Q: The target is uroporphyrin-III methyltransferase: MFRIKRVYEPRTRSDGQRFLVERLWPRGIKKEALAQDAWIKEVAPSTQLRQWFGHRVERWEPFMQRYRHELDANQDAWKPLLEAGRHGTVTLLYSARDVEHNGALVLRDYLAARAHR

The starting antibody Fv, with heavy (HC) and light (LC) chains each numbered sequentially, is: VH: EVQLQESGPSLVKPSQTLSLTCSVTGDSVSSDFWSWIRKFPGNKLEYMGYINYRGDTYYHPSLKSRISITRDTSKNQHYLQLSSVTTEDTATYYCANGFRGYWGEGTLVTVSA VL: DIVLTQSPATLSVTPGDSVSLSCRASQSVKFLLHWYQQKSHESPRLLIKYATKRVSGIPSRFSGSGSGTDFTLSINSVETEDFGMYFCQQKMSRPTTFGGGTKLEIK

Folding the sequences together gives this model.
């Protein structure tokens, strides 16, 4: 099972395996406080794609398509997350304020679709 | 705190079915992944398979024709059945929640005529 | 199947010695490598997850390092309670597999 959670939300036991999937460390969180199992920054959207999106909701659909394309070319970064999900719940930690338009949503759906293959 | 305890027979005859129960306290068998691992004489560990929160199963390919993992959520238990056993199935059997590192105490099962 | 080769098979030490246990994978397991301790007549205990992350409650003398194919479990200043078997496990490829173990014993 793949879930997403903002880094500012409390950790719960149901989170299972916790991976930070942001390229930059979240503002206002000490390194010790996040309690992530690993930081997989190379799976996050490229710096260019993130800056181009710029939190512009009108760019959401093309952002999703471009990010999926980046993921198709970056199997080494996300395959460990897929395999971790075959042994327990995986929670993808993200920092974006927009809970409906963020890279973690796209990554969760991307991994979930491939867990059925 | 999660606790797991295996139960079942310690002696099984060749060609019979080995049946073990794992009783779980401190968590629900419907909420996570629950697995069986065995340790052979000589300290070799083998991952046998799991049942997850949806009731989906995964089995080690070498055991796939003989293994069944099931659960009863009302009793908070999960079960291992291994059919057509031979003396090579003699091992200590553990149930576990693998990603959180909780293992049962293990139960030795001897397959002997 | 991914084969995990642990070395040495047996390591005889005096309490206070510092030791390193090796686990080598037949192909990359990235960071999905875990370390267990099993004392006589006990169930395995998870020490290190994801190659380097010490489990809560595990003494700081235990540490893990490595990625890909070469991994090390280090015990700084072995205590008498540390004697027993140590296993590595990979979860990168199904079936998940264990190493053959290293026995840490008193000299």
């Amino acid at each position: 099972m793949f879930r997403i959670k903002r880094v500012y939300e409390p950790r719960t036991r149901s989170d299972g395996q916790r991976f930070l999937v942001e390229r930059l460390w979240p503002r206002g969180i000490k390194k010790e406080a996040l309690a992530q199992d690993a930081w997989i920054k190379e799976v996050a959207p490229s710096t260019q794609l993130r800056q181009w999106f710029g939190h512009r909701v009108e760019r959401w659909e093309p952002f999703m398509q471009r990010y999926r394309h980046e993921l198709d070319a970056n199997q080494d970064a996300w395959k460990p997350l897929l395999e971790a999900g075959r042994h327990g719940t995986v929670t993808l930690l993200y920092s974006a304020r927009d809970v409906e338009h963020n890279g973690a949503l796209v990554l969760r759906d991307y991994l979930a679709a491939r867990a059925h293959r | 705190e999660v606790q797991l305890q295996e139960s079942g027979p310690s002696l099984v005859k060749p060609s019979q079915t080995l049946s073990l129960t794992c009783s779980v306290t401190g968590d629900s068998v419907s909420s996570d992944f629950w697995s069986w691992i065995r340790k052979f004489p000589g300290n070799k560990l083998e991952y046998m398979g799991y049942i997850n929160y949806r009731g989906d199963t995964y089995y080690h390919p070498s055991l796939k024709s003989r293994i069944s993992i099931t659960r009863d959520t009302s009793k908070n238990q999960h079960y291992l059945q291994l059919s057509s056993v031979t003396t090579e199935d003699t091992a200590t059997y553990y149930c576990a929640n693998g990603f959180r590192g909780y293992w049962g105490e293990g139960t030795l099962v001897t397959v002997s005529a | 199947d991914i084969v995990l080769t642990q070395s040495p098979a047996t390591l005889s030490v005096t309490p206070g010695d510092s030791v390193s246990l090796s686990c080598r994978a037949s192909q990359s397991v990235k960071f999905l490598l875990h370390w267990y301790q099993q004392k006589s007549h006990e169930s395995p205990r998870l020490l290190i997850k994801y190659a380097t992350k010490r489990v809560s409650g595990i003494p700081s003398r235990f540490s893990g390092s490595g990625s890909g194919t070469d991994f090390t479990l280090s015990i700084n200043s072995v205590e008498t309670e540390d004697f027993g078997m140590y296993f590595c496990q990979q979860k990168m490829s199904r079936p998940t597999t264990f190493g053959g173990g290293t026995k840490l014993e008193i000299k």

A: The structures and binding effects described here, however plausible, are predictions rather than measurements.

Q: What happens to affinity with G to N at HC position 26 and Y to D at LC position 50?

A: Predicted affinity falls sharply. In the starting design, LC Y50 hydrogen-bonds to target Q17 and lies against F19 and D37, while HC G26 only grazes target R13. The variant has no reliable pose. Losing the ring and placing an acid near target D37 are likely causes, though neither substitution is isolated.

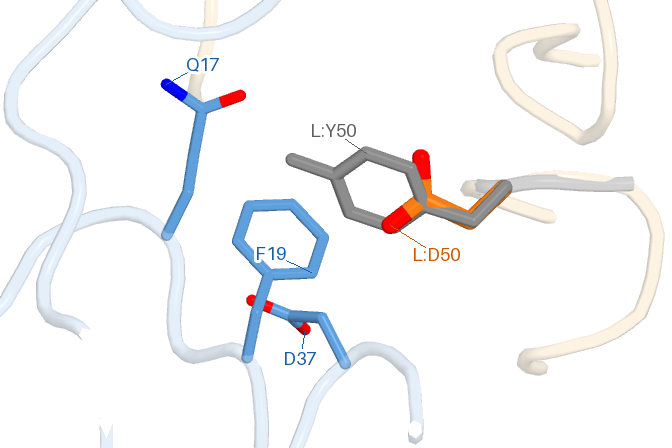
Y to D at LC position 50, overlaid on the earlier pose, with the old side chain gray, the new orange, and target Q17, F19 and D37 blue. Here and below, any dashes link polar atoms that lie close in one sampled model; a bond that most other predictions lack is treated as absent in the text.

Q: Judge the variant with F to M at LC position 31: does binding drop?

A: Yes, predicted binding drops steeply. LC F31 sits against a hydrophobic patch formed by target F19, A38, I40 and P80. The variant cannot be placed confidently, suggesting that flexible methionine is a poor stand-in for the ring.

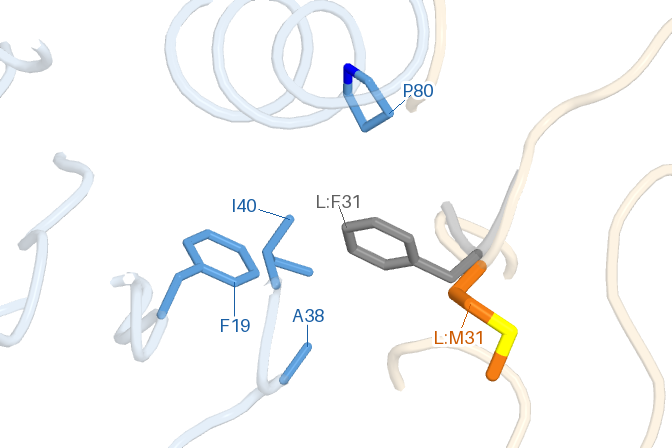
F to M at LC position 31, overlaid on the earlier pose, with target F19, A38, I40 and P80.

Q: Are Y to P at HC position 53 and K to L at LC position 91 tolerated without loss of affinity?

A: Yes, and predicted affinity even improves, making this the incumbent. HC 53 loses its contact with target M1, including a hydrogen bond, and LC 91 goes from resting on target H87 to brushing it and E83. These reduced contacts do not explain the gain.

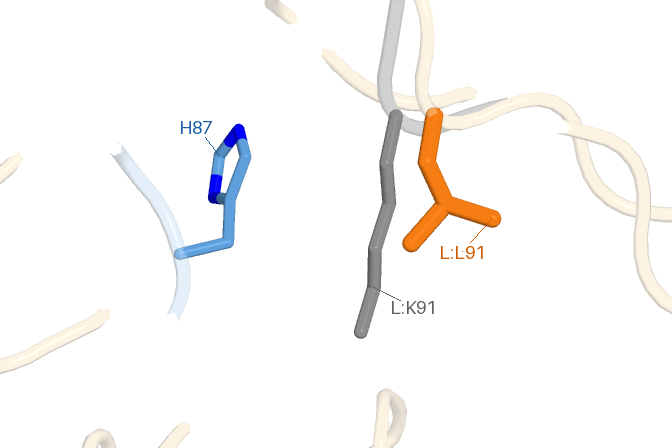
K to L at LC position 91, with target H87.

Q: What does F to L at LC position 31 do to affinity?

A: Computed affinity falls sharply, and no dependable pose emerges. Like methionine, leucine is hydrophobic, so the patch of target F19, A38, I40 and P80 seems to need the broad, flat shape of the ring as well.

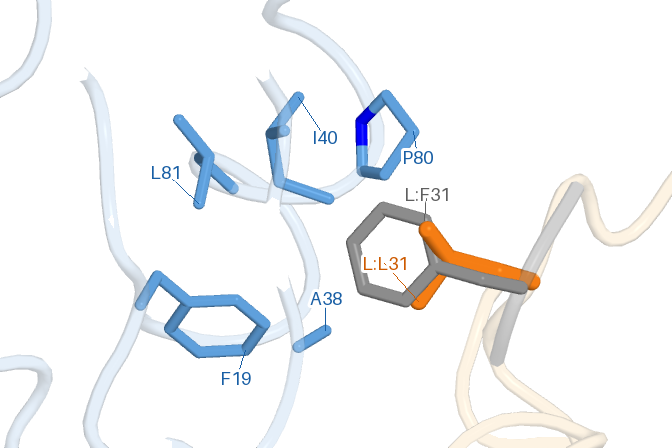
F to L at LC position 31, with target F19, A38, I40, P80 and L81.

Q: Judge F to T at HC position 99 with K to N at LC position 30: does binding drop?

A: No, predicted binding climbs, and both carry forward. HC F99 touches target Q17, A84 and H87, whereas the smaller threonine keeps only H87. LC 30 stays against target P80 and trades its salt bridge with D76 for a hydrogen bond to that residue's backbone. Which change helps is unclear.

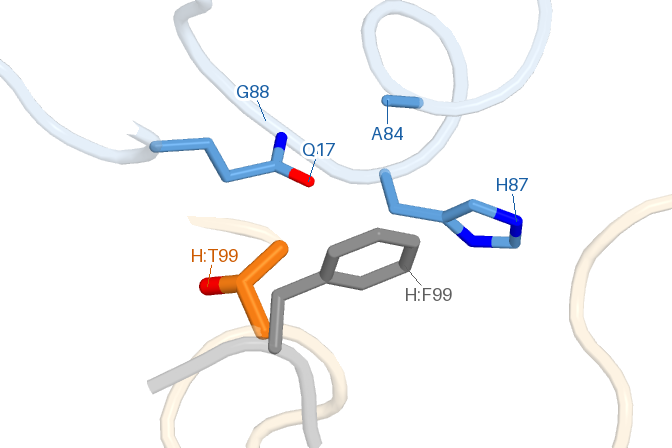
F to T at HC position 99, with target Q17, A84, H87 and G88.

Q: Are L to W at LC position 32 and Y to H at LC position 50 tolerated?

A: No, much of the predicted affinity is lost, and the variant's placement is uncertain. In the incumbent, LC L32 meets target P80, and LC Y50 engages target Q17, F19 and D37. Tryptophan may crowd the first site, or the smaller, more polar histidine may cover the second poorly.

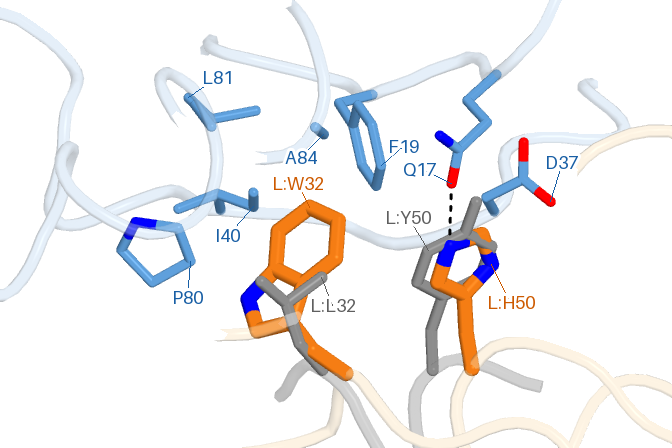
L to W at LC position 32 and Y to H at LC position 50, with target Q17, F19, D37 and P80.

Q: What happens with R to F at HC position 100, G to E at HC position 101 and T to S at LC position 96?

A: Modelled affinity rises, and all three are kept. Removing HC R100 plausibly relieves repulsion from target R13, though that change is not isolated. Neither new HC residue makes a lasting contact, and LC S96 now skims target H87. Elsewhere, HC V2, Y50 and P53 gain packing against target R13, R86 and M1 respectively, while HC F33 leaves target R86 and LC N30 loses its hydrogen bond.

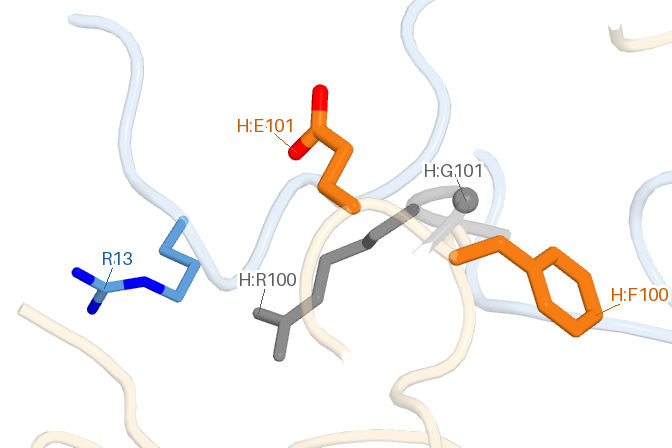
R to F at HC position 100 and G to E at HC position 101, with target R13.

Q: Judge F to Y at HC position 33 with L to K at LC position 91: does binding drop?

A: Yes, predicted binding drops, so the incumbent stands. HC Y33 keeps target H87 and G88 and adds packing and a hydrogen bond at M1. LC K91 stays against target H87 and adds a backbone hydrogen bond to it. The added contacts leave the loss unexplained, though partly burying lysine's charge may be costly.

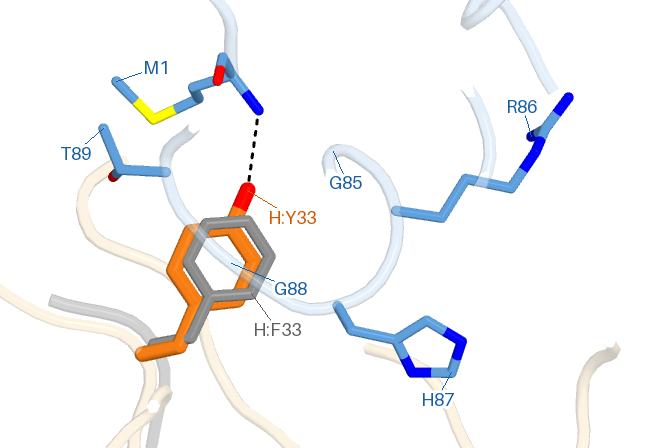
F to Y at HC position 33, with target M1, H87 and G88.

Q: Are F to Y at HC position 33, N to K at LC position 30 and V to A at LC position 55 tolerated?

A: Yes, and computed affinity improves, giving a new incumbent. With its added hydroxyl, HC Y33 hydrogen-bonds to the backbones of target M1 and G85, and it also reaches R86. LC K30 restores the salt bridge to target D76, while LC 55 has no consistent contact either way. Since the same tyrosine appears here, the previous loss more likely stems from LC K91.

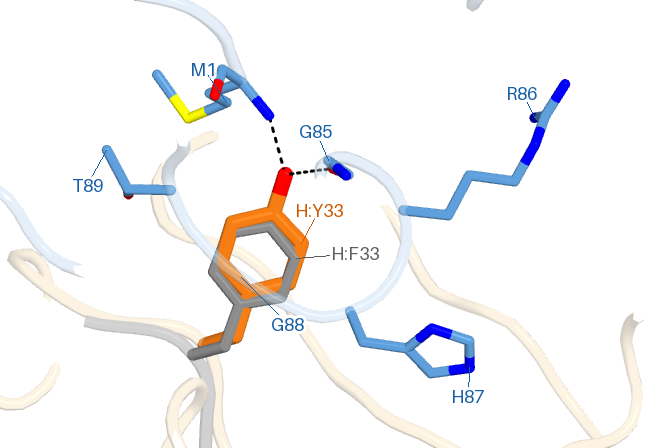
F to Y at HC position 33, with target M1, G85, R86, H87 and G88.

Q: What happens with Y to W at HC position 50, F to L at LC position 31 and Y to D at LC position 50?

A: Predicted affinity falls steeply, with no trustworthy pose. The incumbent's HC Y50 contacts target R86 and H87, and the two LC rings both lean on target F19. The leucine is already very damaging alone, so this says little about the tryptophan.

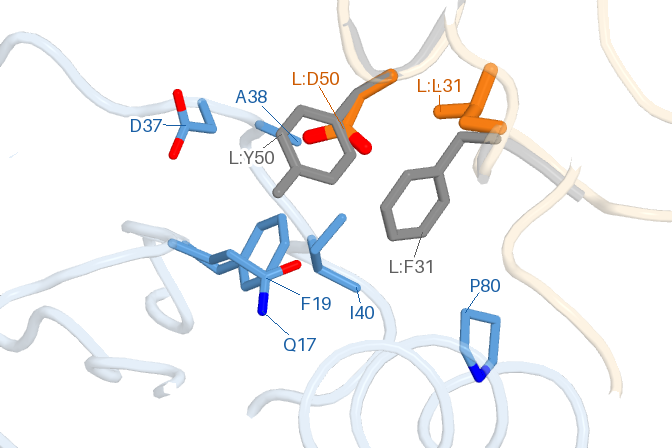
Y to D at LC position 50 and F to L at LC position 31, overlaid on the earlier pose, with target Q17, F19, D37, I40 and P80.

Q: Judge Y to Q at HC position 50: does binding drop?

A: No, modelled binding climbs, and glutamine is retained. It gives up tyrosine's hydrogen bond to the backbone of target R86 and only brushes R86 and H87. HC contacts with target M1 and R13 also fade. However, HC T99 gains target Q17, LC F31 gains target A38, and LC L91 forms a backbone hydrogen bond to target H87. The smaller side chain may let the binder settle more favorably.

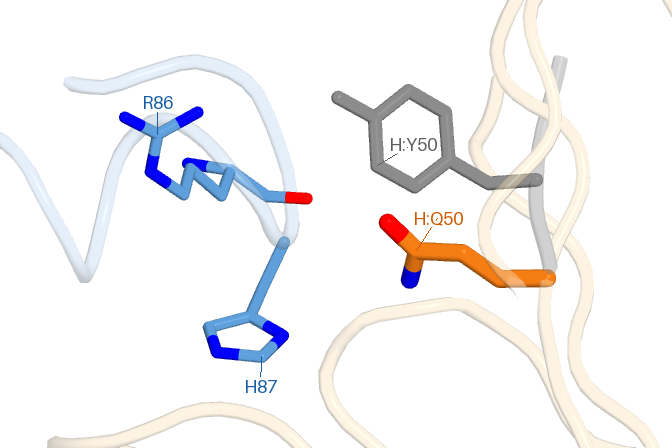
Y to Q at HC position 50, with target R86 and H87.

Q: Are D to T at HC position 27, L to F at LC position 32 and Y to P at LC position 50 tolerated?

A: No, the predicted loss of affinity is large, and the new contacts cannot be assigned reliably. HC D27 merely grazes target R13, so the LC changes are likelier causes. Proline cannot reproduce tyrosine's reach across target Q17, F19 and D37, and phenylalanine may crowd target P80.

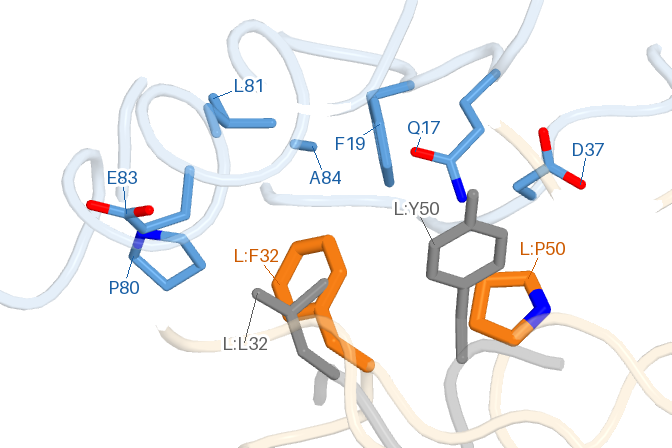
L to F at LC position 32 and Y to P at LC position 50, with target Q17, F19, D37 and P80.

Q: What happens to affinity with Y to F at LC position 50?

A: Predicted affinity holds roughly steady, and the incumbent keeps tyrosine. Phenylalanine loses the hydrogen bond to target Q17 but still covers Q17, F19 and D37, suggesting that the ring matters more than the hydroxyl. Elsewhere, HC Y33 regains its bond to target M1, and LC F31 loses target A38.

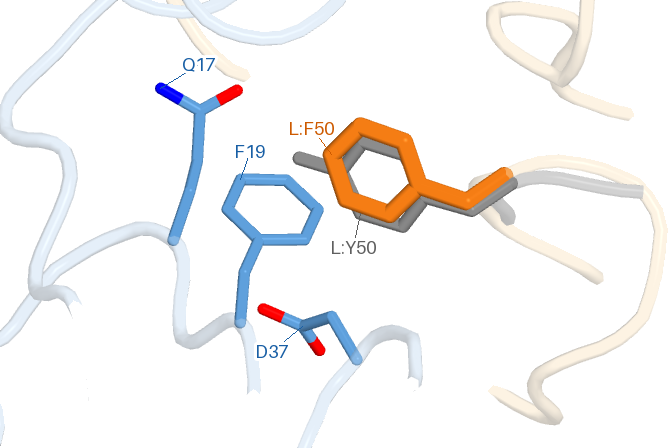
Y to F at LC position 50, with target Q17, F19 and D37.

Q: Judge G to A at HC position 98, T to M at HC position 99 and Y to I at LC position 50: does binding drop?

A: Yes, computed binding drops. HC A98, like glycine, makes only glancing contact, and HC M99 keeps target Q17 and H87 while adding a backbone hydrogen bond to the latter. LC I50 retains target F19 but loses Q17 and D37. That fits a need for the ring, although the HC changes may contribute.

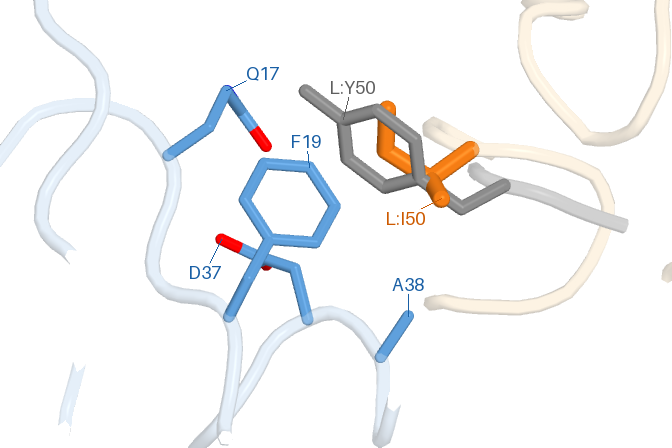
Y to I at LC position 50, with target Q17, F19, D37 and A38.

Q: Are Y to F at HC position 33, Q to Y at HC position 50 and R to L at LC position 94 tolerated?

A: No, predicted affinity declines. HC F33 loses target G85 and R86. HC Y50 again bonds to the backbone of target R86, while HC T99 loses target Q17 and LC L91 its hydrogen bond. LC L94 still touches target R86, now without a like charge. The two HC reversions may outweigh any relief, leaving leucine's own effect unknown.

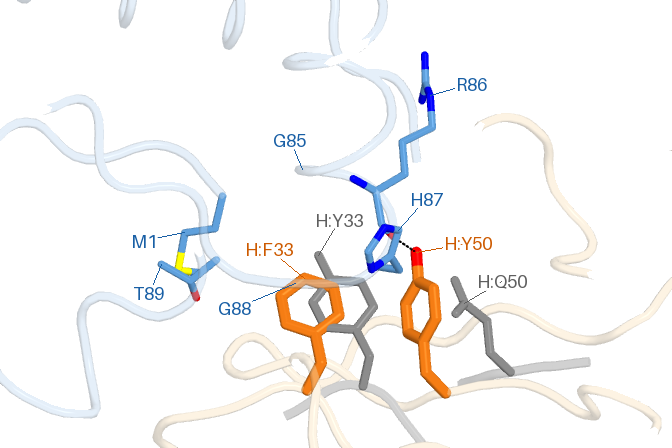
Y to F at HC position 33 and Q to Y at HC position 50, with target G85, R86, H87 and G88.

Q: Which design is best overall?

A: The incumbent established by Y to Q at HC position 50, which is predicted to bind far better than the start. It carries HC Y33, Q50, P53, T99, F100 and E101, plus LC A55, L91 and S96, with LC 30 back at lysine.

Its sequence is: VH: EVQLQESGPSLVKPSQTLSLTCSVTGDSVSSDYWSWIRKFPGNKLEYMGQINPRGDTYYHPSLKSRISITRDTSKNQHYLQLSSVTTEDTATYYCANGTFEYWGEGTLVTVSA VL: DIVLTQSPATLSVTPGDSVSLSCRASQSVKFLLHWYQQKSHESPRLLIKYATKRASGIPSRFSGSGSGTDFTLSINSVETEDFGMYFCQQLMSRPSTFGGGTKLEIK

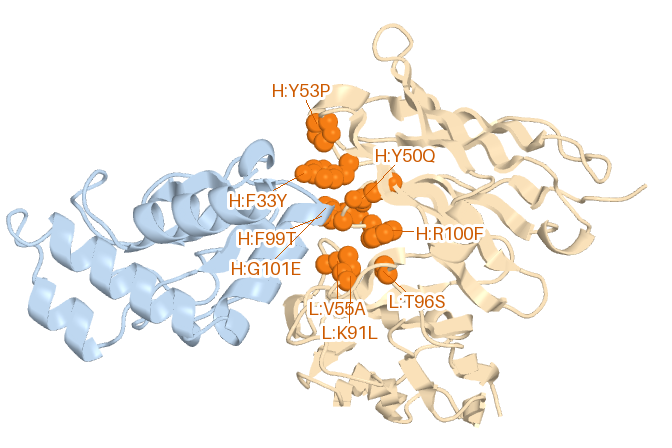
The whole final complex, with the target pale blue, the binder pale orange and side chains that differ from the start as orange spheres.

Q: What does this target want from a binder?

A: The predictions favor two aromatic rings around target F19: phenylalanine at LC 31, and tyrosine or phenylalanine at LC 50. Around them, LC K30 and K49 pair with target D76 and D37, LC K53 bonds to the backbone of target Q36, and LC L32 and M92 offer nonpolar contact to target P80. Along target G85 to G88, the favored combination is tyrosine at HC 33, glutamine at HC 50, threonine at HC 99 and leucine at LC 91, although only the glutamine is tested alone.

The predictions most clearly disfavor methionine or leucine at LC 31. Combined substitutions also argue, less firmly, against aspartate, histidine, proline or isoleucine at LC 50, bulky rings at LC 32, and positive charge at LC 91 or HC 100.